The target is holo-[acyl-carrier-protein] synthase from Eggerthellaceae.

Target sequence: MIIGIGTDILEHEQLAALDGKWDDAFFRRTFTPAEHAEALASTNPLHYFAGRFCVKESVIKAFNGWAETAQMKDIETLSDPTGEPRVYMRGALEGVLPDDTHVHVSISHDKHFSVAFVVGERP

Starting nanobody binder, numbered sequentially along the chain: QVQLQESGGGLVQAGGSLRLSCAVSGSISKILIMDWYRQAPGKQRELVASLGSFDSTEYADSVKGRFTITRDNAKNTVYLQMNSLKPEDTAVYYCHAYIFDEDYGGPLEAYWGQGTQVTVSS

All structures and binding outcomes are predictions from modeled complexes, not measurements.

## Mutant 1

Predicted binding to the target under p.Ser56Gly is improved. In CDR2, serine packs against the target's Gln71, whereas glycine makes a backbone-to-backbone hydrogen bond with target Ala70. Binder Thr57 and Glu58 also engage Gln71, and binder Phe54 reaches target Leu93. Glycine's flexibility probably lets CDR2 settle against this target loop. This mutant becomes the baseline.

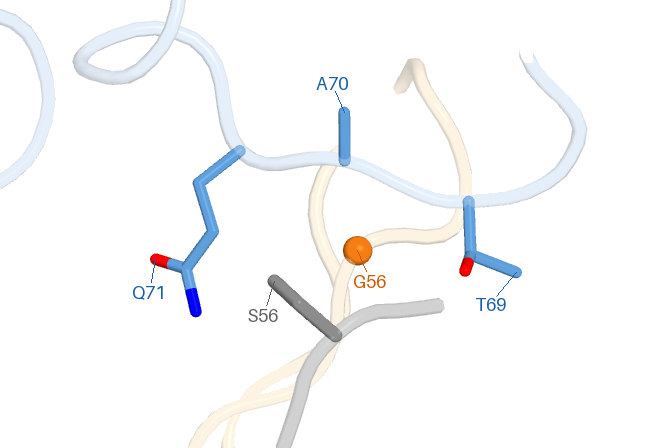
Binder edit p.Ser56Gly near target Thr69, Ala70 and Gln71, with the old side chain gray, the new one orange and target residues blue. Throughout, dashed lines are the polar contacts of just the one model drawn; a bond that most other predictions lack is treated as absent in the text.

## Mutant 2

The edit p.Ser50Arg merits attention because it severely impairs predicted binding. Ser50, in CDR2, hydrogen-bonds to the target's helical Arg29, and the mutant yields no reliable pose. A long, positive side chain would plausibly crowd and repel that arginine. Serine is retained.

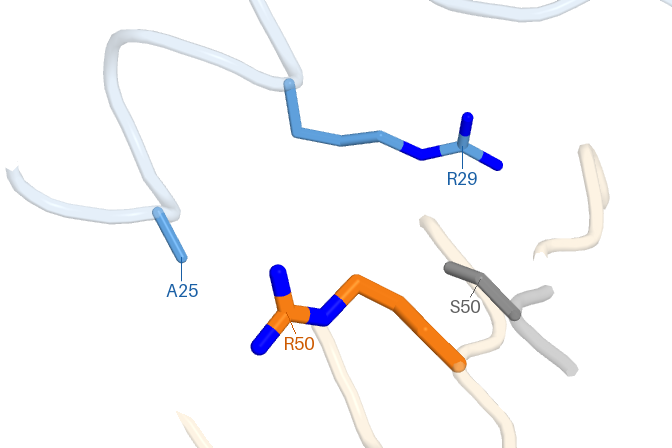
Binder edit p.Ser50Arg near target Ala25 and Arg29.

## Mutant 3

The edit p.Ile33Pro greatly weakens predicted binding. Ile33, in CDR1, rests against target Arg29; with proline, the complex cannot be modeled with confidence. Proline lacks an amide hydrogen and restricts the backbone, so it may distort this segment. The baseline stands.

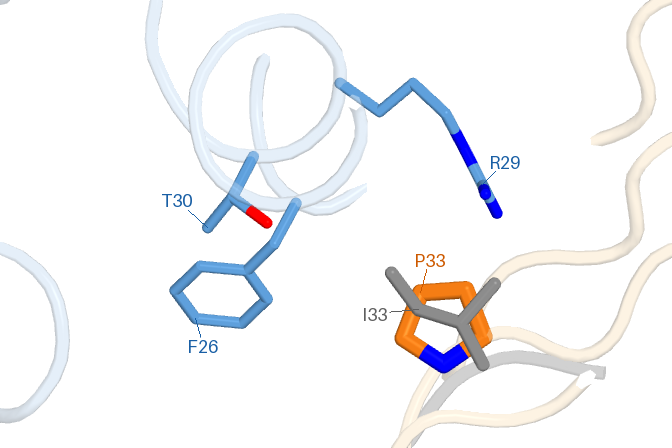
Binder edit p.Ile33Pro near target Phe26, Arg29 and Thr30.

## Mutant 4

Relative to the baseline, p.Phe54Arg weakens the predicted association. This CDR2 phenylalanine lies among target Ile60, Ala67, Ala70, Ile75 and Leu93, and its backbone bonds to that of Ala70. Arginine leaves the pose uncertain, probably because a charge suits this nonpolar pocket poorly. The edit is dropped.

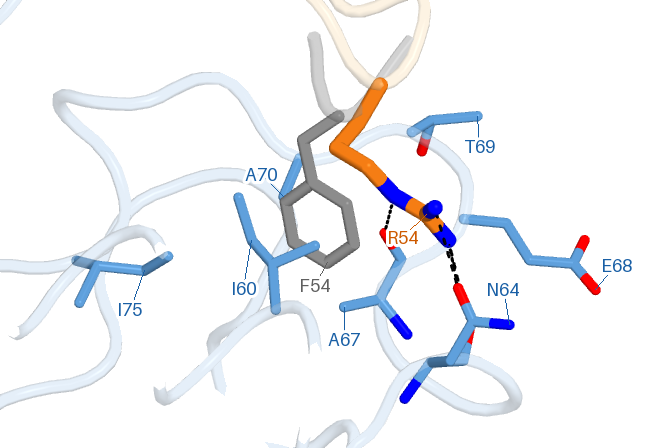
Binder edit p.Phe54Arg near target Ile60, Ala67, Ala70 and Ile75.

## Mutant 5

With p.Leu108Ile in the binder, predicted affinity falls. Both residues at this CDR3 position keep a backbone hydrogen bond with target Gln14 and contact target Phe26, but only leucine packs against target Leu15. Binder Leu47 gains contact with target Arg29, while binder Phe54 loses target Leu93. Isoleucine's earlier branch point seems to fit less well, and leucine stays.

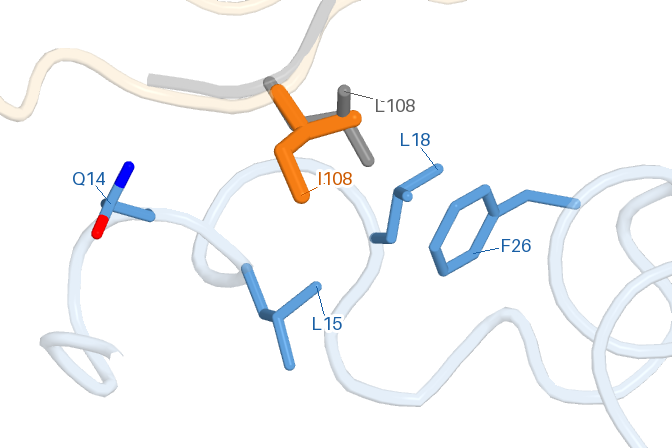
Binder edit p.Leu108Ile near target Gln14, Leu15, Leu18 and Phe26.

## Mutant 6

Modeled binding under p.Ser53Lys is impaired. The CDR2 serine only grazes target Met72, while lysine forms a salt bridge with target Glu57. However, binder Lys30 loses its own bridge to Glu57, and binder Phe54 loses its contact with target Ala67 and its backbone bond to Ala70. The new lysine apparently displaces an existing partner and unsettles the loop. It is not kept.

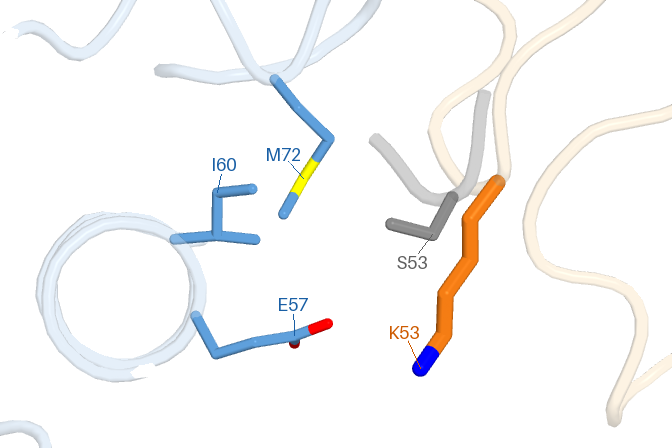
Binder edit p.Ser53Lys near target Glu57, Ile60 and Met72.

## Mutant 7

The edit p.Ile33Leu is informative because it scarcely moves predicted binding. Isoleucine's packing on target Arg29 gives way to light contact with target Phe26, Arg29 and Thr30, and binder Phe54 loses target Leu93. Given the proline result, backbone geometry may matter more here than exact packing. Isoleucine remains.

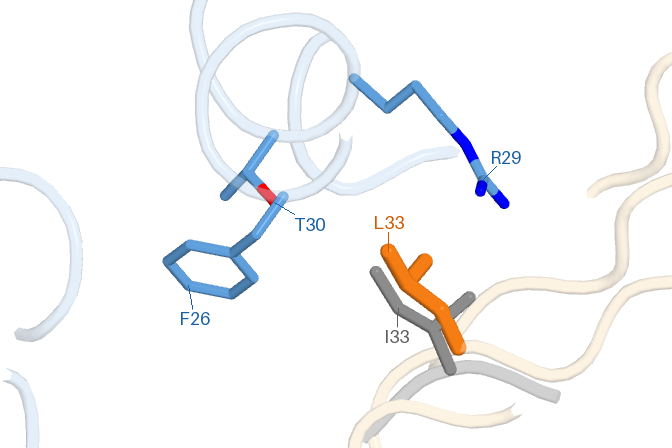
Binder edit p.Ile33Leu near target Phe26, Arg29 and Thr30.

## Mutant 8

The edit p.Phe54Tyr leaves predicted binding essentially unchanged. Tyrosine hydrogen-bonds to target Glu57, packs against Ile60 and Met72 and keeps the backbone bond to Ala70, but gives up packing on Ala67, Ala70, Ile75 and Leu93. Binder Glu58 also loses its packing on target Gln71. The polar gain may offset these losses. The baseline keeps phenylalanine.

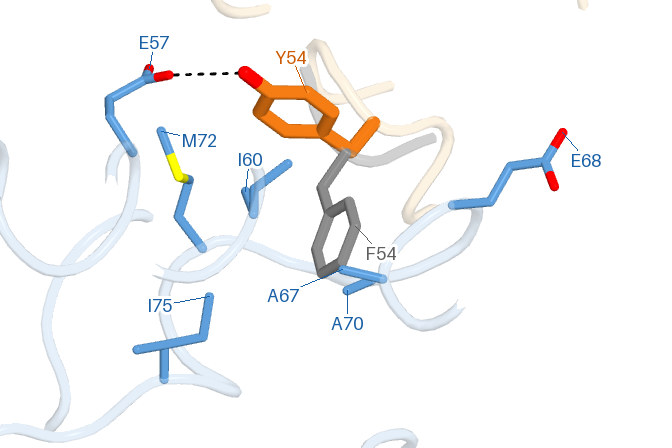
Binder edit p.Phe54Tyr near target Glu57, Ile60, Ala70, Met72 and Ile75.

## Mutant 9

Relative to the baseline, p.Asp35Tyr sharply weakens the predicted association. Asp35, in CDR1, forms a salt bridge with target Arg29, and no dependable pose emerges with tyrosine. Loss of the charge, added bulk or both could be responsible. Aspartate is retained.

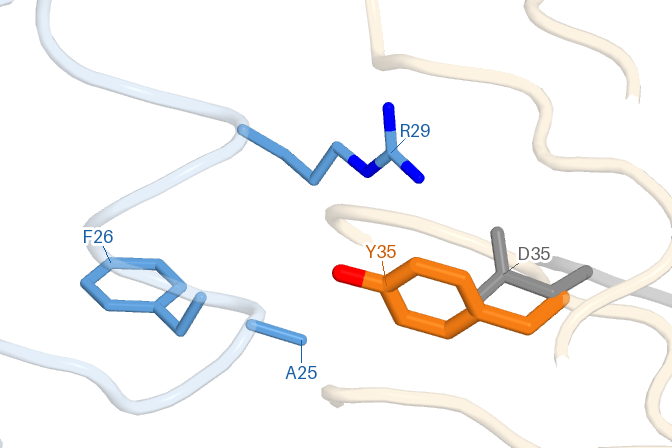
Binder edit p.Asp35Tyr near target Ala25, Phe26 and Arg29.

## Mutant 10

When p.Leu108Phe is introduced, predicted affinity falls steeply. Leucine fits against target Leu15 and Phe26 while its backbone bonds to Gln14; the phenylalanine mutant cannot be placed reliably. Together with the isoleucine result, this suggests a site that selects for shape as well as hydrophobicity. The edit is discarded.

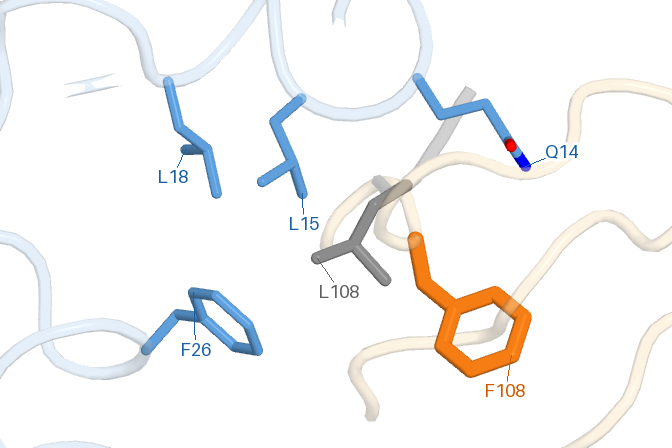
Binder edit p.Leu108Phe, laid onto the baseline pose, near target Gln14, Leu15, Leu18 and Phe26.

## Mutant 11

Predicted binding under p.Gly105Leu is impaired. This CDR3 glycine only brushes target Glu11 and Gln14. Leucine packs on Gln14, and binder Leu47 meets target Arg29, but binder Phe54 loses its contact with target Ala67 and its backbone bond to Ala70. A stiffer or bulkier CDR3 may shift the whole binder at the expense of CDR2. Glycine stays.

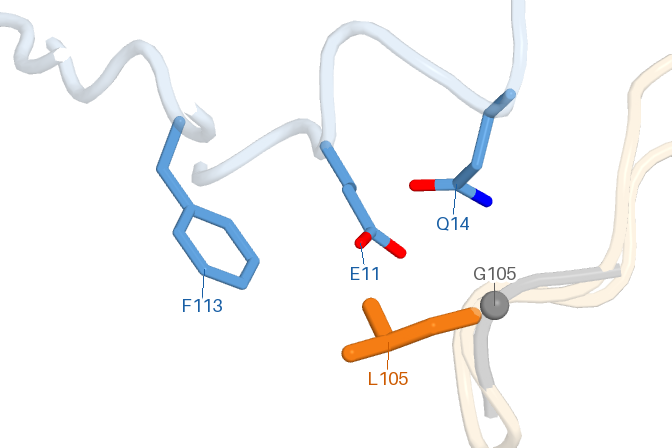
Binder edit p.Gly105Leu near target Glu11, Gln14 and Phe113.

## Mutant 12

The edit p.Glu58Asp is of interest because it hardly alters predicted binding. The CDR2 glutamate packs on target Gln71 and forms a salt bridge with target Lys73, whereas the shorter aspartate just skims Gln71. These contacts therefore seem to contribute little. The baseline is unchanged.

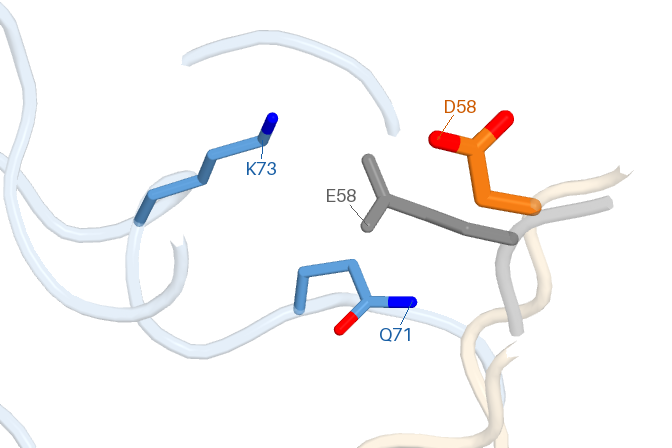
Binder edit p.Glu58Asp near target Gln71 and Lys73.

## Mutant 13

The edit p.Ala110Ser leaves modeled binding about the same. Neither residue at this CDR3 position makes lasting contact with the target, so the added hydroxyl presumably finds no partner there. Alanine is kept.

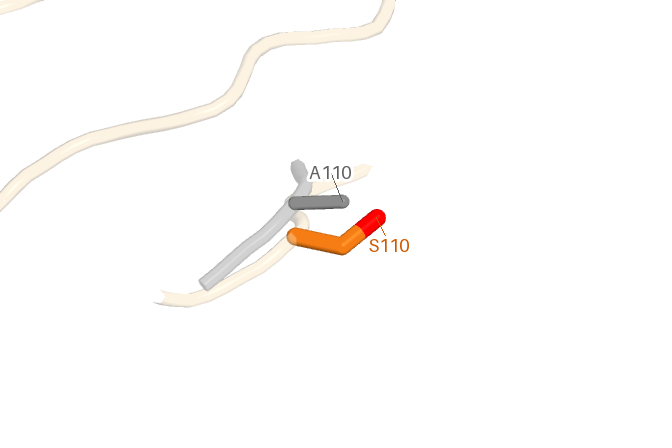
Binder edit p.Ala110Ser, with no target residue close enough to be drawn.

## Mutant 14

Compared with the baseline, p.Tyr98Trp weakens the predicted association. Tyr98, in CDR3, hydrogen-bonds to target Asp24 and the backbone of target Phe26, and packs against Ala25 and Phe26. Tryptophan gives no well-defined pose; it lacks the hydroxyl and may be too broad for the site. Tyrosine remains.

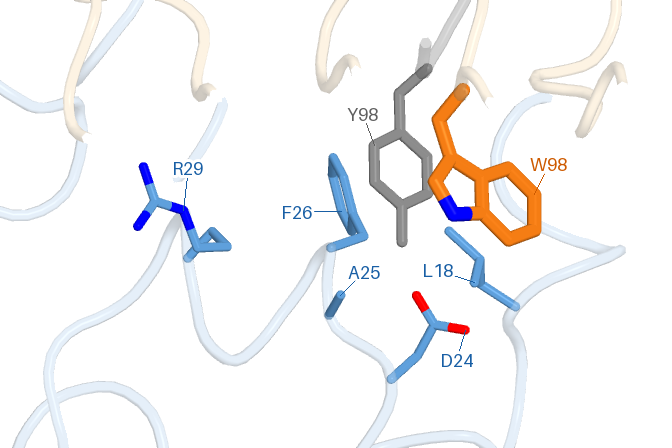
Binder edit p.Tyr98Trp near target Asp24, Ala25 and Phe26.

## Mutant 15

With p.Asp55Gly in the binder, predicted affinity rises. The CDR2 aspartate lightly touches target Glu68, Thr69 and Ala70, and glycine grazes only the last two. The larger changes lie elsewhere: binder Leu32 gains target Met72, binder Leu47 gains target Arg29, and binder Phe54 exchanges target Ala67 and Leu93 for Lys56. Added flexibility, or removal of a negative charge near Glu68, may let the loop reseat. This mutant is the new baseline.

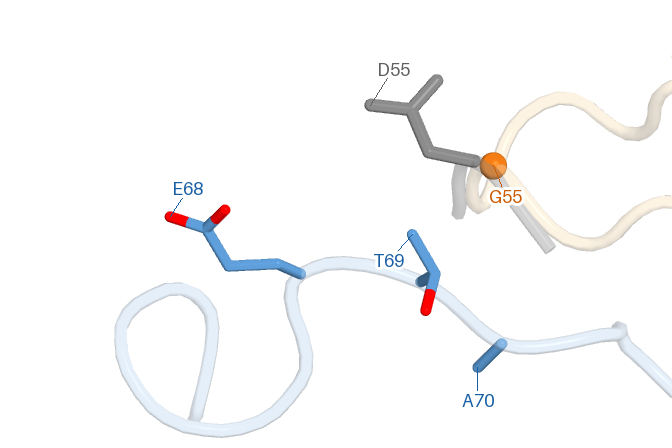
Binder edit p.Asp55Gly near target Glu68, Thr69 and Ala70.

## Mutant 16

Predicted binding under p.Phe54Tyr, now beside Gly55, is impaired. Phenylalanine here packs against target Lys56, Glu57, Ile60, Ala70, Met72 and Ile75. Tyrosine again hydrogen-bonds to Glu57 and keeps the backbone bond to Ala70, but loses packing on Lys56, Ala70 and Ile75, while binder Leu32 loses target Met72. An exchange that was neutral earlier now carries a cost, perhaps because the reseated ring leaves less room for a hydroxyl. Phenylalanine is retained.

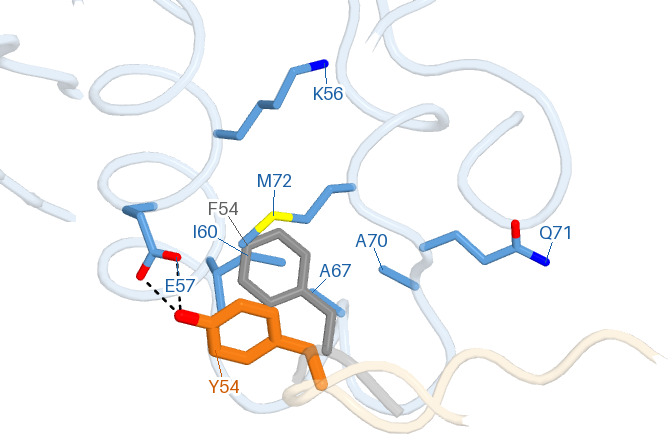
Binder edit p.Phe54Tyr near target Lys56, Glu57, Ile60, Ala70 and Met72.

## Mutant 17

The edit p.Pro107Lys merits attention because it improves predicted binding. The CDR3 proline makes only glancing contact with target Gln14. Lysine lies along the target's helical Glu13 and forms a salt bridge with it. Unlike Lys53, it gains an acidic partner without displacing another contact, which probably explains the benefit. The edit is carried forward.

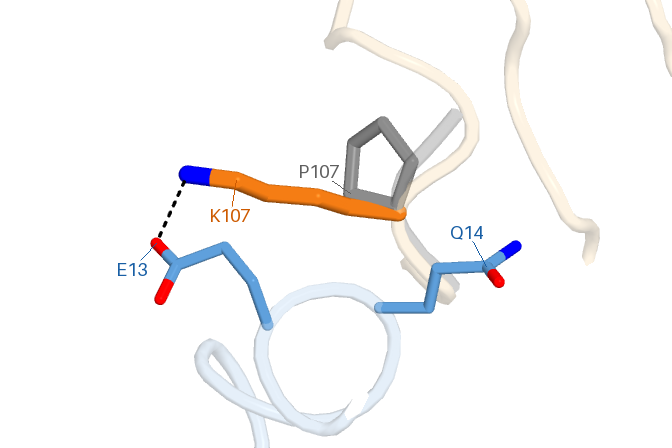
Binder edit p.Pro107Lys near target Glu13 and Gln14.

## Resulting design

Mutant 17 is the best design overall, combining p.Ser56Gly, p.Asp55Gly and p.Pro107Lys. It is predicted to bind far better than the starting nanobody, with a confidently modeled interface.

Final sequence: QVQLQESGGGLVQAGGSLRLSCAVSGSISKILIMDWYRQAPGKQRELVASLGSFGGTEYADSVKGRFTITRDNAKNTVYLQMNSLKPEDTAVYYCHAYIFDEDYGGKLEAYWGQGTQVTVSS

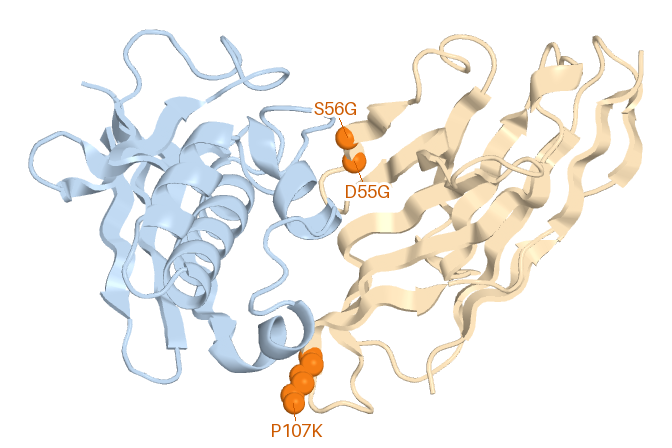
The whole final complex, with the target pale blue, the binder pale orange and side chains that differ from the start as orange spheres.

## What the predictions favor

Around target Arg29, the predictions favor an acidic residue at binder position 35, a small hydrogen-bonding residue at 50 and isoleucine or leucine at 33. Binder Tyr37 and Leu47 also contact this arginine but were not varied. The pocket at target Ile60, Met72 and Ile75 is best served by binder Phe54, followed by glycines at 55 and 56 that appear to help CDR2 meet target Ala70 and Gln71.

In CDR3, the models prefer Tyr98 against target Asp24 to Phe26, leucine at 108 against target Leu15, Leu18 and Phe26, and glycine at 105. Lysines at binder positions 30 and 107 pair with target Glu57 and Glu13, respectively. Binder positions 58 and 110 tolerate the conservative edits tried.

The predictions disfavor proline at binder position 33, arginine at 50 or 54, larger aromatic residues at 35, 98 or 108, isoleucine at 108 and, once Gly55 is present, tyrosine at 54. They also disfavor new contacts that come at the expense of established ones, as with Lys53 and Leu105.